The target is a LytR/AlgR family response regulator transcription factor from Spirosoma.

Target sequence: MQNVFSSSKGKQVRIDPQRVLYMTGDANYCYLHLLDGSVLLMARTLKWYSQRWPHFLRVHKQVLVNPTYARKFTLAPSLRLPSYLIMSNQARVPISRRRLSLVRHQLNDLPYTVVRREELEVAELVG

Starting nanobody, numbered sequentially: QVQLVESGGGLVRTGGSLRLSCAASGSTSSHKLFKWYRQAPGLQREWIATILSRRLAFYASSVEGRFTGSRENEETVYLYLNNLEPEDTAVYYCEVIDPKENKNYWGQGTQVTVSS

A model of the two together, with the target as the first chain:
């Protein structure tokens, strides 16, 4: 039952966290964005999922990402511009300023992440 | 029945800007998500943006901050296309996802043509 959850319709669904690219919050619900582009609306908050799937990274007040699919980390050239995490589907996911230092640390500590500092710096210089 | 109407496409010179709109009528669902795609001739449809709320949207890296989405209300979103280049020439499609009703809807598309 570890990956069985109530959907927005109250039906139980089996969710493999490895199918989830990232999650976004909507008040008392969250959206699971799957690798195939489909979206599930779940009757749980991002906080509830972050406790259940602690390997997901909170990059924004409304966003958890699956670090397995993180590819690049683009540092902002100035304090007035956002930093981004580039996902395997090429999505540019914003990282909130207050979370930036923690997210960088968390990505560096993950033994299976493919995101590298050199790639992040090159992407920033091109942008 | 939900109906989607994209509009705002047209012919524009390189470096120009356009505002696309997507209006979803016939639904009162409050949990809809809007996605933007484009398809150039002979190519596969490419996802370019997901509009999550008035203040949160995700974009494909291929548009590199040149495109900005916004959500006007529960039924209408915009996509601002800036610094357009000839490779942005495509038919642009809006998809509305209603995960509460487990339904997806597509519009007929709006043509964007960027001339040199």
């Amino acid at each position: 039952m570890q990956n069985v959850f109530s959907s927005s319709k109250g039906k139980q669904v089996r969710i493999d966290p490895q199918r989830v690219l990232y999650m976004t919050g909507d008040a008392n619900y969250c959206y699971l964005h799957l690798l195939d582009g489909s979206v599930l609306l779940m009757a749980r908050t991002l906080k509830w999922y972050s406790q259940r799937w602690p390997h997901f990274l909170r990059v924004h007040k409304q966003v958890l990402v699956n670090p397995t699919y993180a590819r690049k980390f683009t540092l902002a050239p100035s304090l007035r511009l956002p930093s981004y995490l580039i996902m395997s589907n090429q999505a540019r996911v914003p990282i909130s300023r207050r979370r930036l230092s923690l997210v960088r640390h968390q990505l560096n500590d993950l033994p299976y992440t493919v995101v590298r500092r050199e790639e992040l710096e090159v992407a920033e210089l091109v942008g | 029945q939900v109906q989607l109407v994209e509009s705002g496409g047209g012919l524009v010179r390189t470096g120009g800007s356009l505002r696309l709109s997507c209006a979803a009528s016939g639904s009162t669902s409050s949990h809809k998500l809007f996605k933007w795609y484009r398809q150039a001739p002979g190519l596969q449809r490419e996802w370019i943006a997901t509009i999550l709320s008035r203040r949160l949207a995700f974009y494909a890296s291929s548009v590199e901050g040149r495109f900005t989405g916004s959500r006007e209300n529960e039924e209408t979103v915009y996509l601002y296309l800036n610094n357009l280049e000839p490779e942005d020439t495509a038919v642009y499609y809006c998809e509305v996802i209603d995960p509460k009703e487990n339904k997806n809807y597509w519009g007929q598309g709006t043509q964007v043509t960027v001339s040199s």

Every structure and binding outcome here is a computational prediction, not a measurement.

## Variant 1: L52I+L56F+E101G

In the binder's CDR2, Leu52 rests on target Thr24, and Leu56 on target Gln62 and Val63. CDR3 Glu101 grazes target Lys9. The variant ranks worse than the start. Phe56 reaches more of the target, but the binder shifts and loses hydrogen bonds to target Asp26 and Gly37, which may outweigh the added packing.

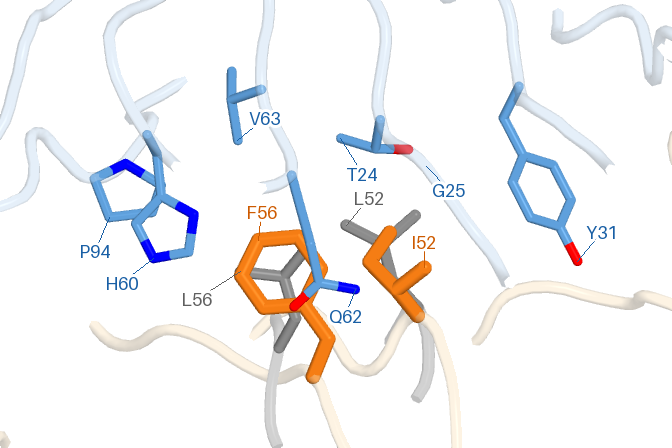
L56F and L52I near target Thr24, Tyr31 and Val63, with old side chains gray, new ones orange and target residues blue. Here and below, any dashes link polar atoms that lie close in one sampled model; a bond that most other predictions lack is treated as absent in the text.

## Variant 2: L33F+K35E+L56I+F58D

CDR1 Leu33 touches target Tyr31 and Val39, and nearby Lys35 hydrogen-bonds to the target's Gly37 backbone. In CDR2, alongside Leu56, Phe58 covers target Tyr22, Thr24, Val63, Val93 and Pro94. Predicted affinity falls sharply from the start. No reliable pose emerges, plausibly because Glu35 cannot donate that hydrogen bond and Asp58 brings charge to a largely nonpolar patch.

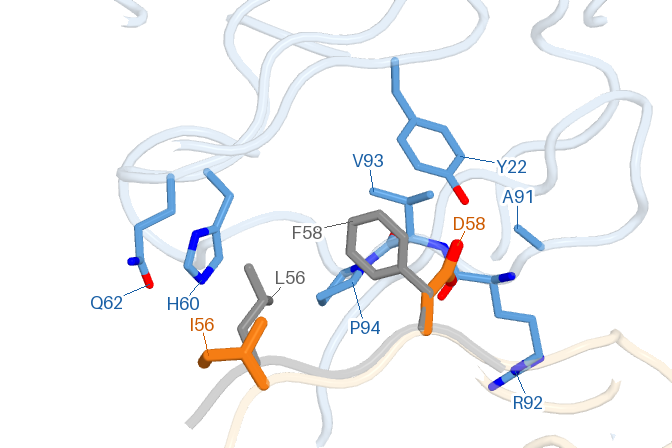
F58D and L56I, overlaid on the earlier pose near target Tyr22, Gln62 and Pro94.

## Variant 3: T28L+N102R

CDR1 Thr28 makes no lasting contact, and CDR3 Asn102 brushes target Lys9. The variant ranks better and becomes the best design so far. Leu28 remains unengaged, Arg102 lightly touches target Lys9 and Val13, and a shift costs binder His31 its bond to target Asp26. These contacts do not explain the gain.

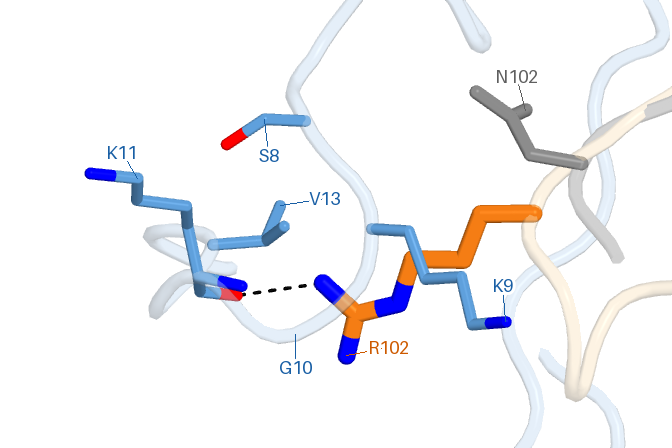
N102R near target Lys9 and Val13.

## Variant 4: L33S+L56V+I97R+R102T

Binder Leu33 and CDR3 Ile97 share target Val39, while Leu56 meets target Gln62 and Arg102 skims target Lys9. The edits are expected to reduce affinity greatly. The binder cannot be placed reliably, perhaps because serine and arginine remove the nonpolar cover from Val39.

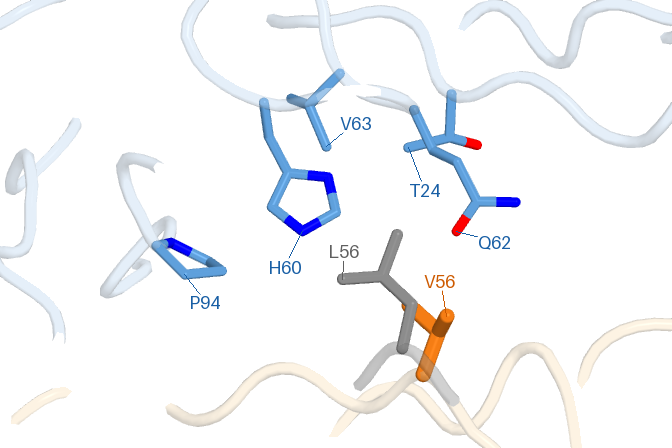
L56V, overlaid on the earlier pose near target Gln62 and Val63.

## Variant 5: L33F+E101D+K103R

Binder Leu33 lies against target Tyr31 and Val39. In CDR3, Glu101 now forms a salt bridge with target Lys9, and Lys103 is free. The variant ranks far worse. Phe33 keeps both partners, but binder Ile97 and Pro99 leave Val39, and Asp101 makes no salt bridge. The ring may push CDR3 away, and aspartate may be too short.

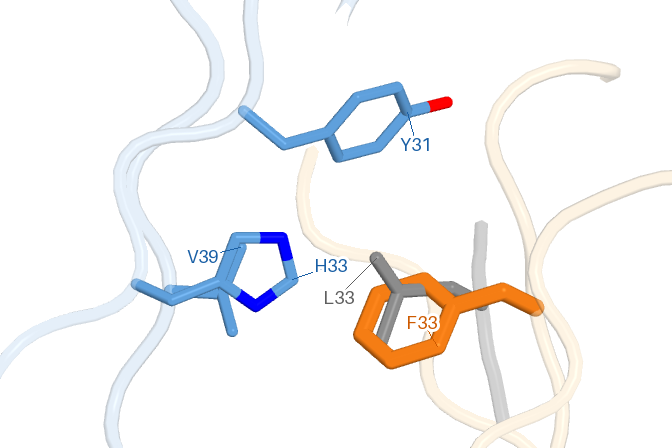
L33F against target Tyr31, His33 and Val39.

## Variant 6: L52N+F58Y+E101Q+R102T

Binder Leu52 and Phe58 both touch target Thr24, while Glu101 and Arg102 face target Lys9. Predicted affinity falls steeply. With no dependable pose, the likely causes are added polarity in CDR2 and loss of the charge that pairs with Lys9.

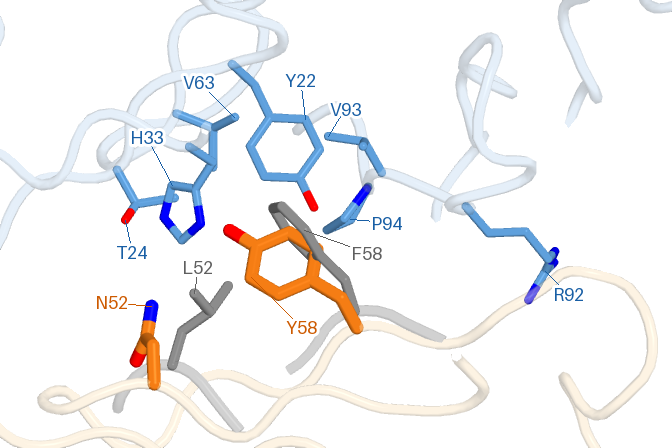
F58Y and L52N, overlaid on the earlier pose near target Tyr22 and Thr24.

## Variant 7: S53A+F58E+P99S

CDR2 Ser53 grazes target Gln62, Phe58 covers the target's Tyr22 patch, and CDR3 Pro99 sits on target Tyr31, Val39 and Leu41. This variant ranks far worse. Its placement is uncertain, possibly because two nonpolar contacts turn polar at once.

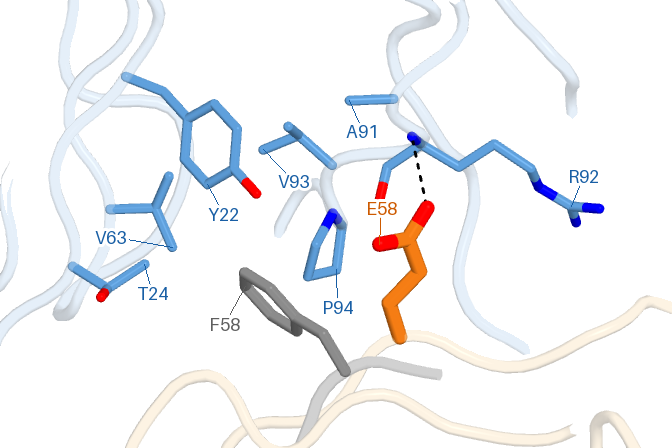
F58E near target Tyr22, Val63 and Pro94.

## Variant 8: H31I+P99W+N104T

CDR1 His31 lies against target Tyr29, Tyr31 and Leu41 and hydrogen-bonds to Tyr31. Binder Pro99 shares that surface, whereas CDR3 Asn104 has no steady partner. A large fall in predicted affinity follows. No pose is trustworthy, but tryptophan may be too bulky for the space proline fills.

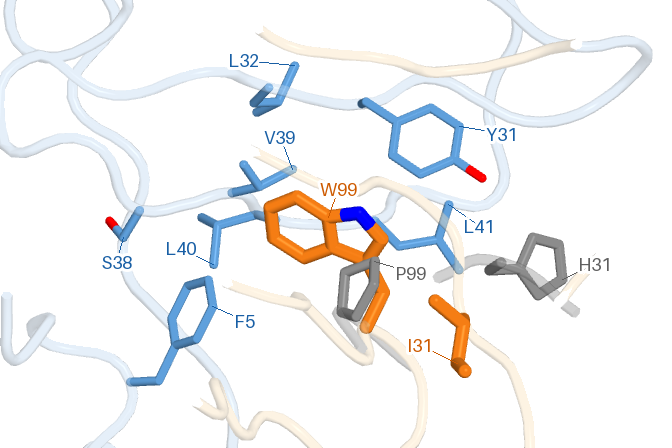
P99W and H31I, overlaid on the earlier pose near target Tyr31, Val39 and Leu41.

## Variant 9: H31L+F58L+R102H

Binder His31 bonds to target Tyr31, Phe58 spans the target's Tyr22 patch, and Arg102 brushes target Lys9. Predicted affinity is about unchanged, and the edits are not kept. Leu31 retains the backbone hydrogen bond, Leu58 touches only Tyr22, and His102 settles against Lys9. A smaller nonpolar residue seems tolerable at 58, though the other edits could be compensating.

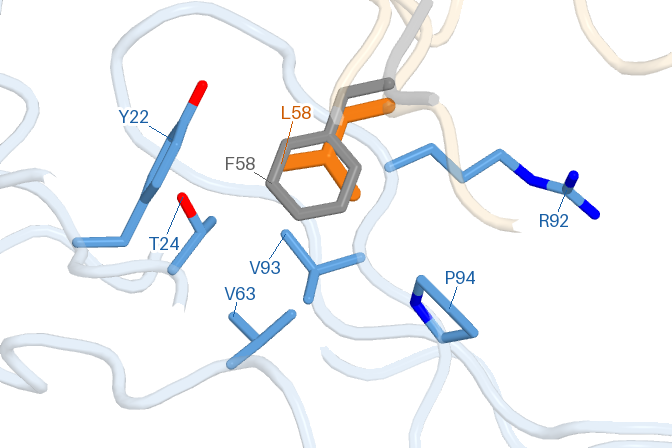
F58L near target Tyr22, Val63 and Pro94.

## Variant 10: L56M+E95N+K103Y+N104D

Binder Leu56 touches target Gln62, and the three CDR3 residues have no stable contacts. The variant ranks worse. The pose shifts, and Met56 meets target His60 and Val63 instead. The edited CDR3 positions stay unengaged, so any harm from them is probably indirect.

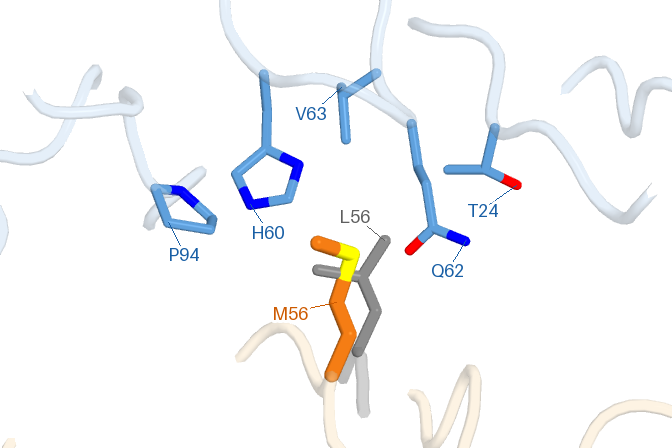
L56M near target His60, Gln62 and Val63.

## Variant 11: L52Y+L56A

These CDR2 leucines rest on target Thr24 and Gln62, respectively. Replacing both is expected to reduce affinity greatly. No convincing complex forms: tyrosine may crowd its site, alanine may leave a gap, or both.

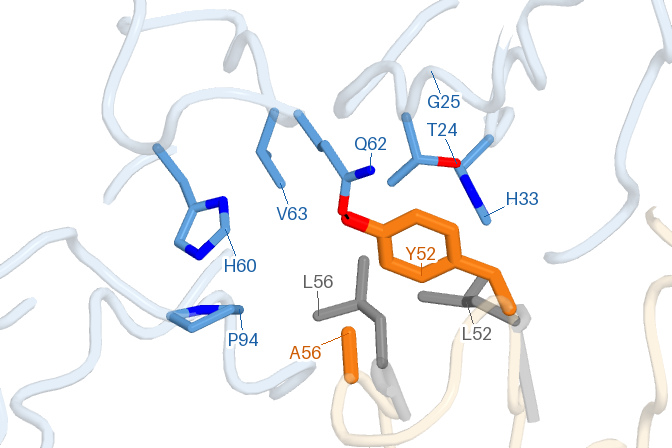
L52Y and L56A near target Thr24, His33 and Gln62.

## Variant 12: L52R+L56M+E101R+N104R

The same leucines change, along with the binder's free Asn104 and its Glu101, the partner of target Lys9. The result ranks far worse. The pose is unresolved, but Arg101 would plausibly repel Lys9, and Arg52 puts a long, charged chain at a packing site.

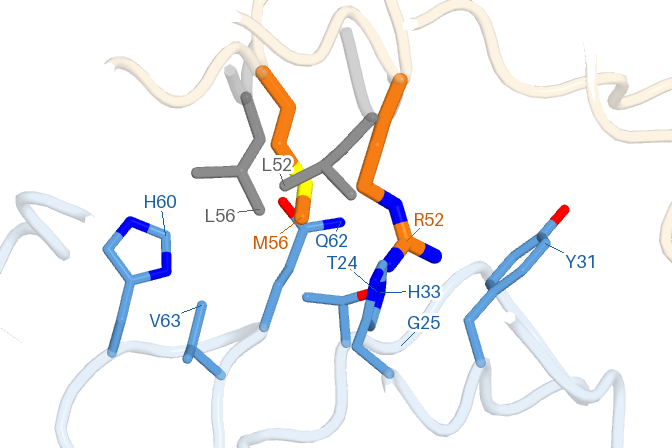
L56M and L52R, overlaid on the earlier pose near target Thr24, Tyr31 and Gln62.

## Variant 13: L33I+N104R

Binder Leu33 bridges target Tyr31 and Val39, while Asn104 holds nothing. Predicted affinity falls. Ile33 keeps Val39 but loses Tyr31, and Arg104 just reaches target Gly37. Branching nearer the backbone may fit position 33 poorly, although the two edits are not separated.

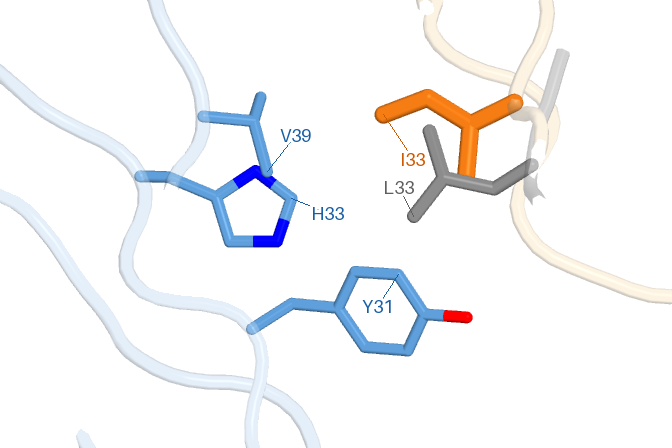
L33I near target Tyr31, His33 and Val39.

## Variant 14: F58D+Y59D+I97Q+K103Y

Binder Phe58 covers the target's Tyr22 patch, and Tyr59 pairs backbone to backbone with target Arg92. In CDR3, Ile97 touches target Val39 and Lys103 is free. The variant ranks far worse. It has no reliable pose, consistent with the other variants carrying an acid at 58.

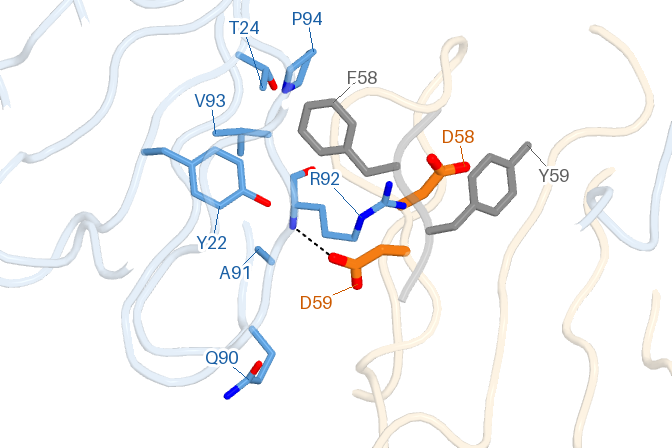
F58D and Y59D near target Tyr22 and Arg92.

## Variant 15: L52I+I97V+K100L

Binder Leu52 meets target Thr24, Ile97 meets target Val39, and CDR3 Lys100 only skims target Leu41. Predicted affinity rises, making this the best design so far. Ile52 and Val97 keep their partners, while Leu100 lies against target Leu41 and Lys9 and makes a backbone hydrogen bond to the latter. In the shifted pose, binder Leu56 also reaches target Pro94. The new nonpolar contact at 100 is a plausible cause, but is not tested alone.

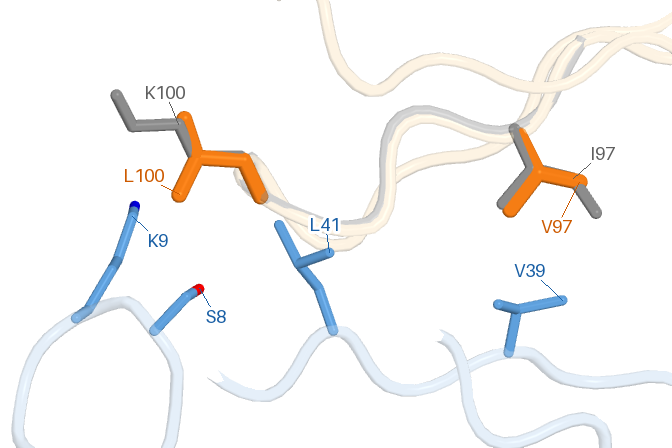
K100L and I97V near target Lys9, Val39 and Leu41, with the old binder overlaid on the new pose.

## Variant 16: K35R+I52E+F58Y

Binder Lys35 bonds to the target's Gly37 backbone, Ile52 touches target Thr24, and Phe58 covers the adjoining patch. The variant ranks worse than variant 15. Arg35 keeps its bond, Glu52 hydrogen-bonds to target Thr24 and His33, and Tyr58 bonds to target Tyr22. However, Tyr58 leaves the rest of its patch, and binder Leu33 loses target Val39. The new bonds may not repay the cost of stripping water from polar groups.

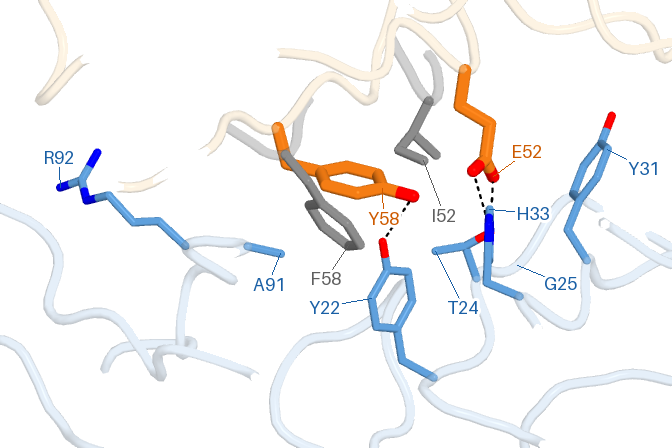
F58Y and I52E near target Tyr22, Thr24 and His33.

## Variant 17: K32V+A57I+F58I+N104S

Binder Phe58 sits on the target's Tyr22 patch, while Lys32 in CDR1, Ala57 in CDR2 and Asn104 lack steady contacts. The edits are expected to enhance affinity and are kept. Ile58 touches target Tyr22 and Ala91, binder Ile52 gains target Tyr31 and His33, and Leu56 trades target His60 and Pro94 for Thr24. A smaller residue at 58 may let CDR2 settle differently, though the other three, still unengaged, could act indirectly.

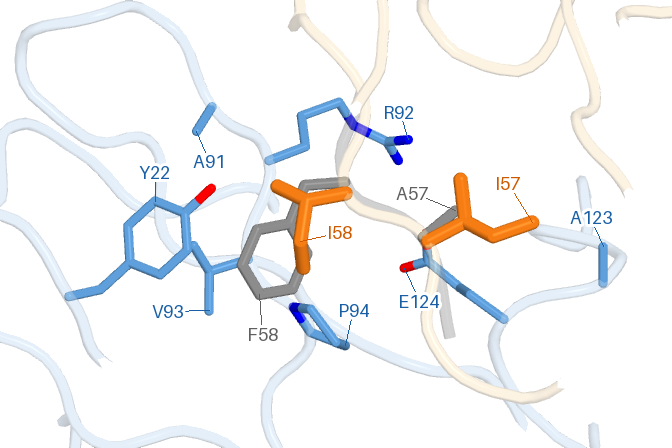
F58I and A57I near target Tyr22 and Ala91.

## What the target wants

Variant 17 is the best overall and ranks far better than the start, with a confidently predicted interface. It carries T28L+K32V+L52I+A57I+F58I+I97V+K100L+N102R+N104S.

Final sequence: QVQLVESGGGLVRTGGSLRLSCAASGSLSSHVLFKWYRQAPGLQREWIATIISRRLIIYASSVEGRFTGSRENEETVYLYLNNLEPEDTAVYYCEVVDPLERKSYWGQGTQVTVSS

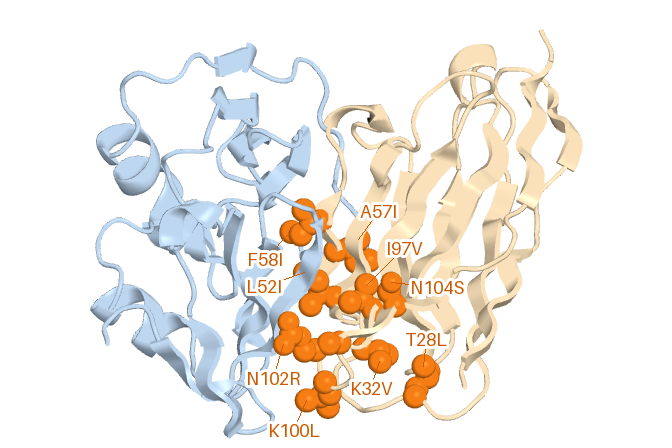
The final complex, with the target pale blue, the binder pale orange and side chains that differ from the start as orange spheres.

The predictions favor medium-sized nonpolar side chains across the target's strands. In CDR2, these are Ile52 on target Thr24, Tyr31 and His33, Leu56 by target Gln62 and Val63, and Ile58 on target Tyr22 and Ala91. Binder His31, Leu33, Pro99 and Leu100 cover the surface around target Tyr31 and Leu41, and framework Trp47 meets target Ala91.

Polar contacts frame this packing. Binder Lys35 donates a hydrogen bond to target Gly37, the backbones of Tyr59 and Ser61 pair with target Arg92 and Gln90, and Glu101 offers a negative charge to target Lys9.

Because edits always come in groups, single-position lessons remain inferences. The predictions disfavor charged or polar replacements at binder positions 52, 58 and 97, and replacing Leu33, Leu56, Pro99 or Glu101. A close nonpolar fit appears to matter more than extra bulk or extra hydrogen bonds.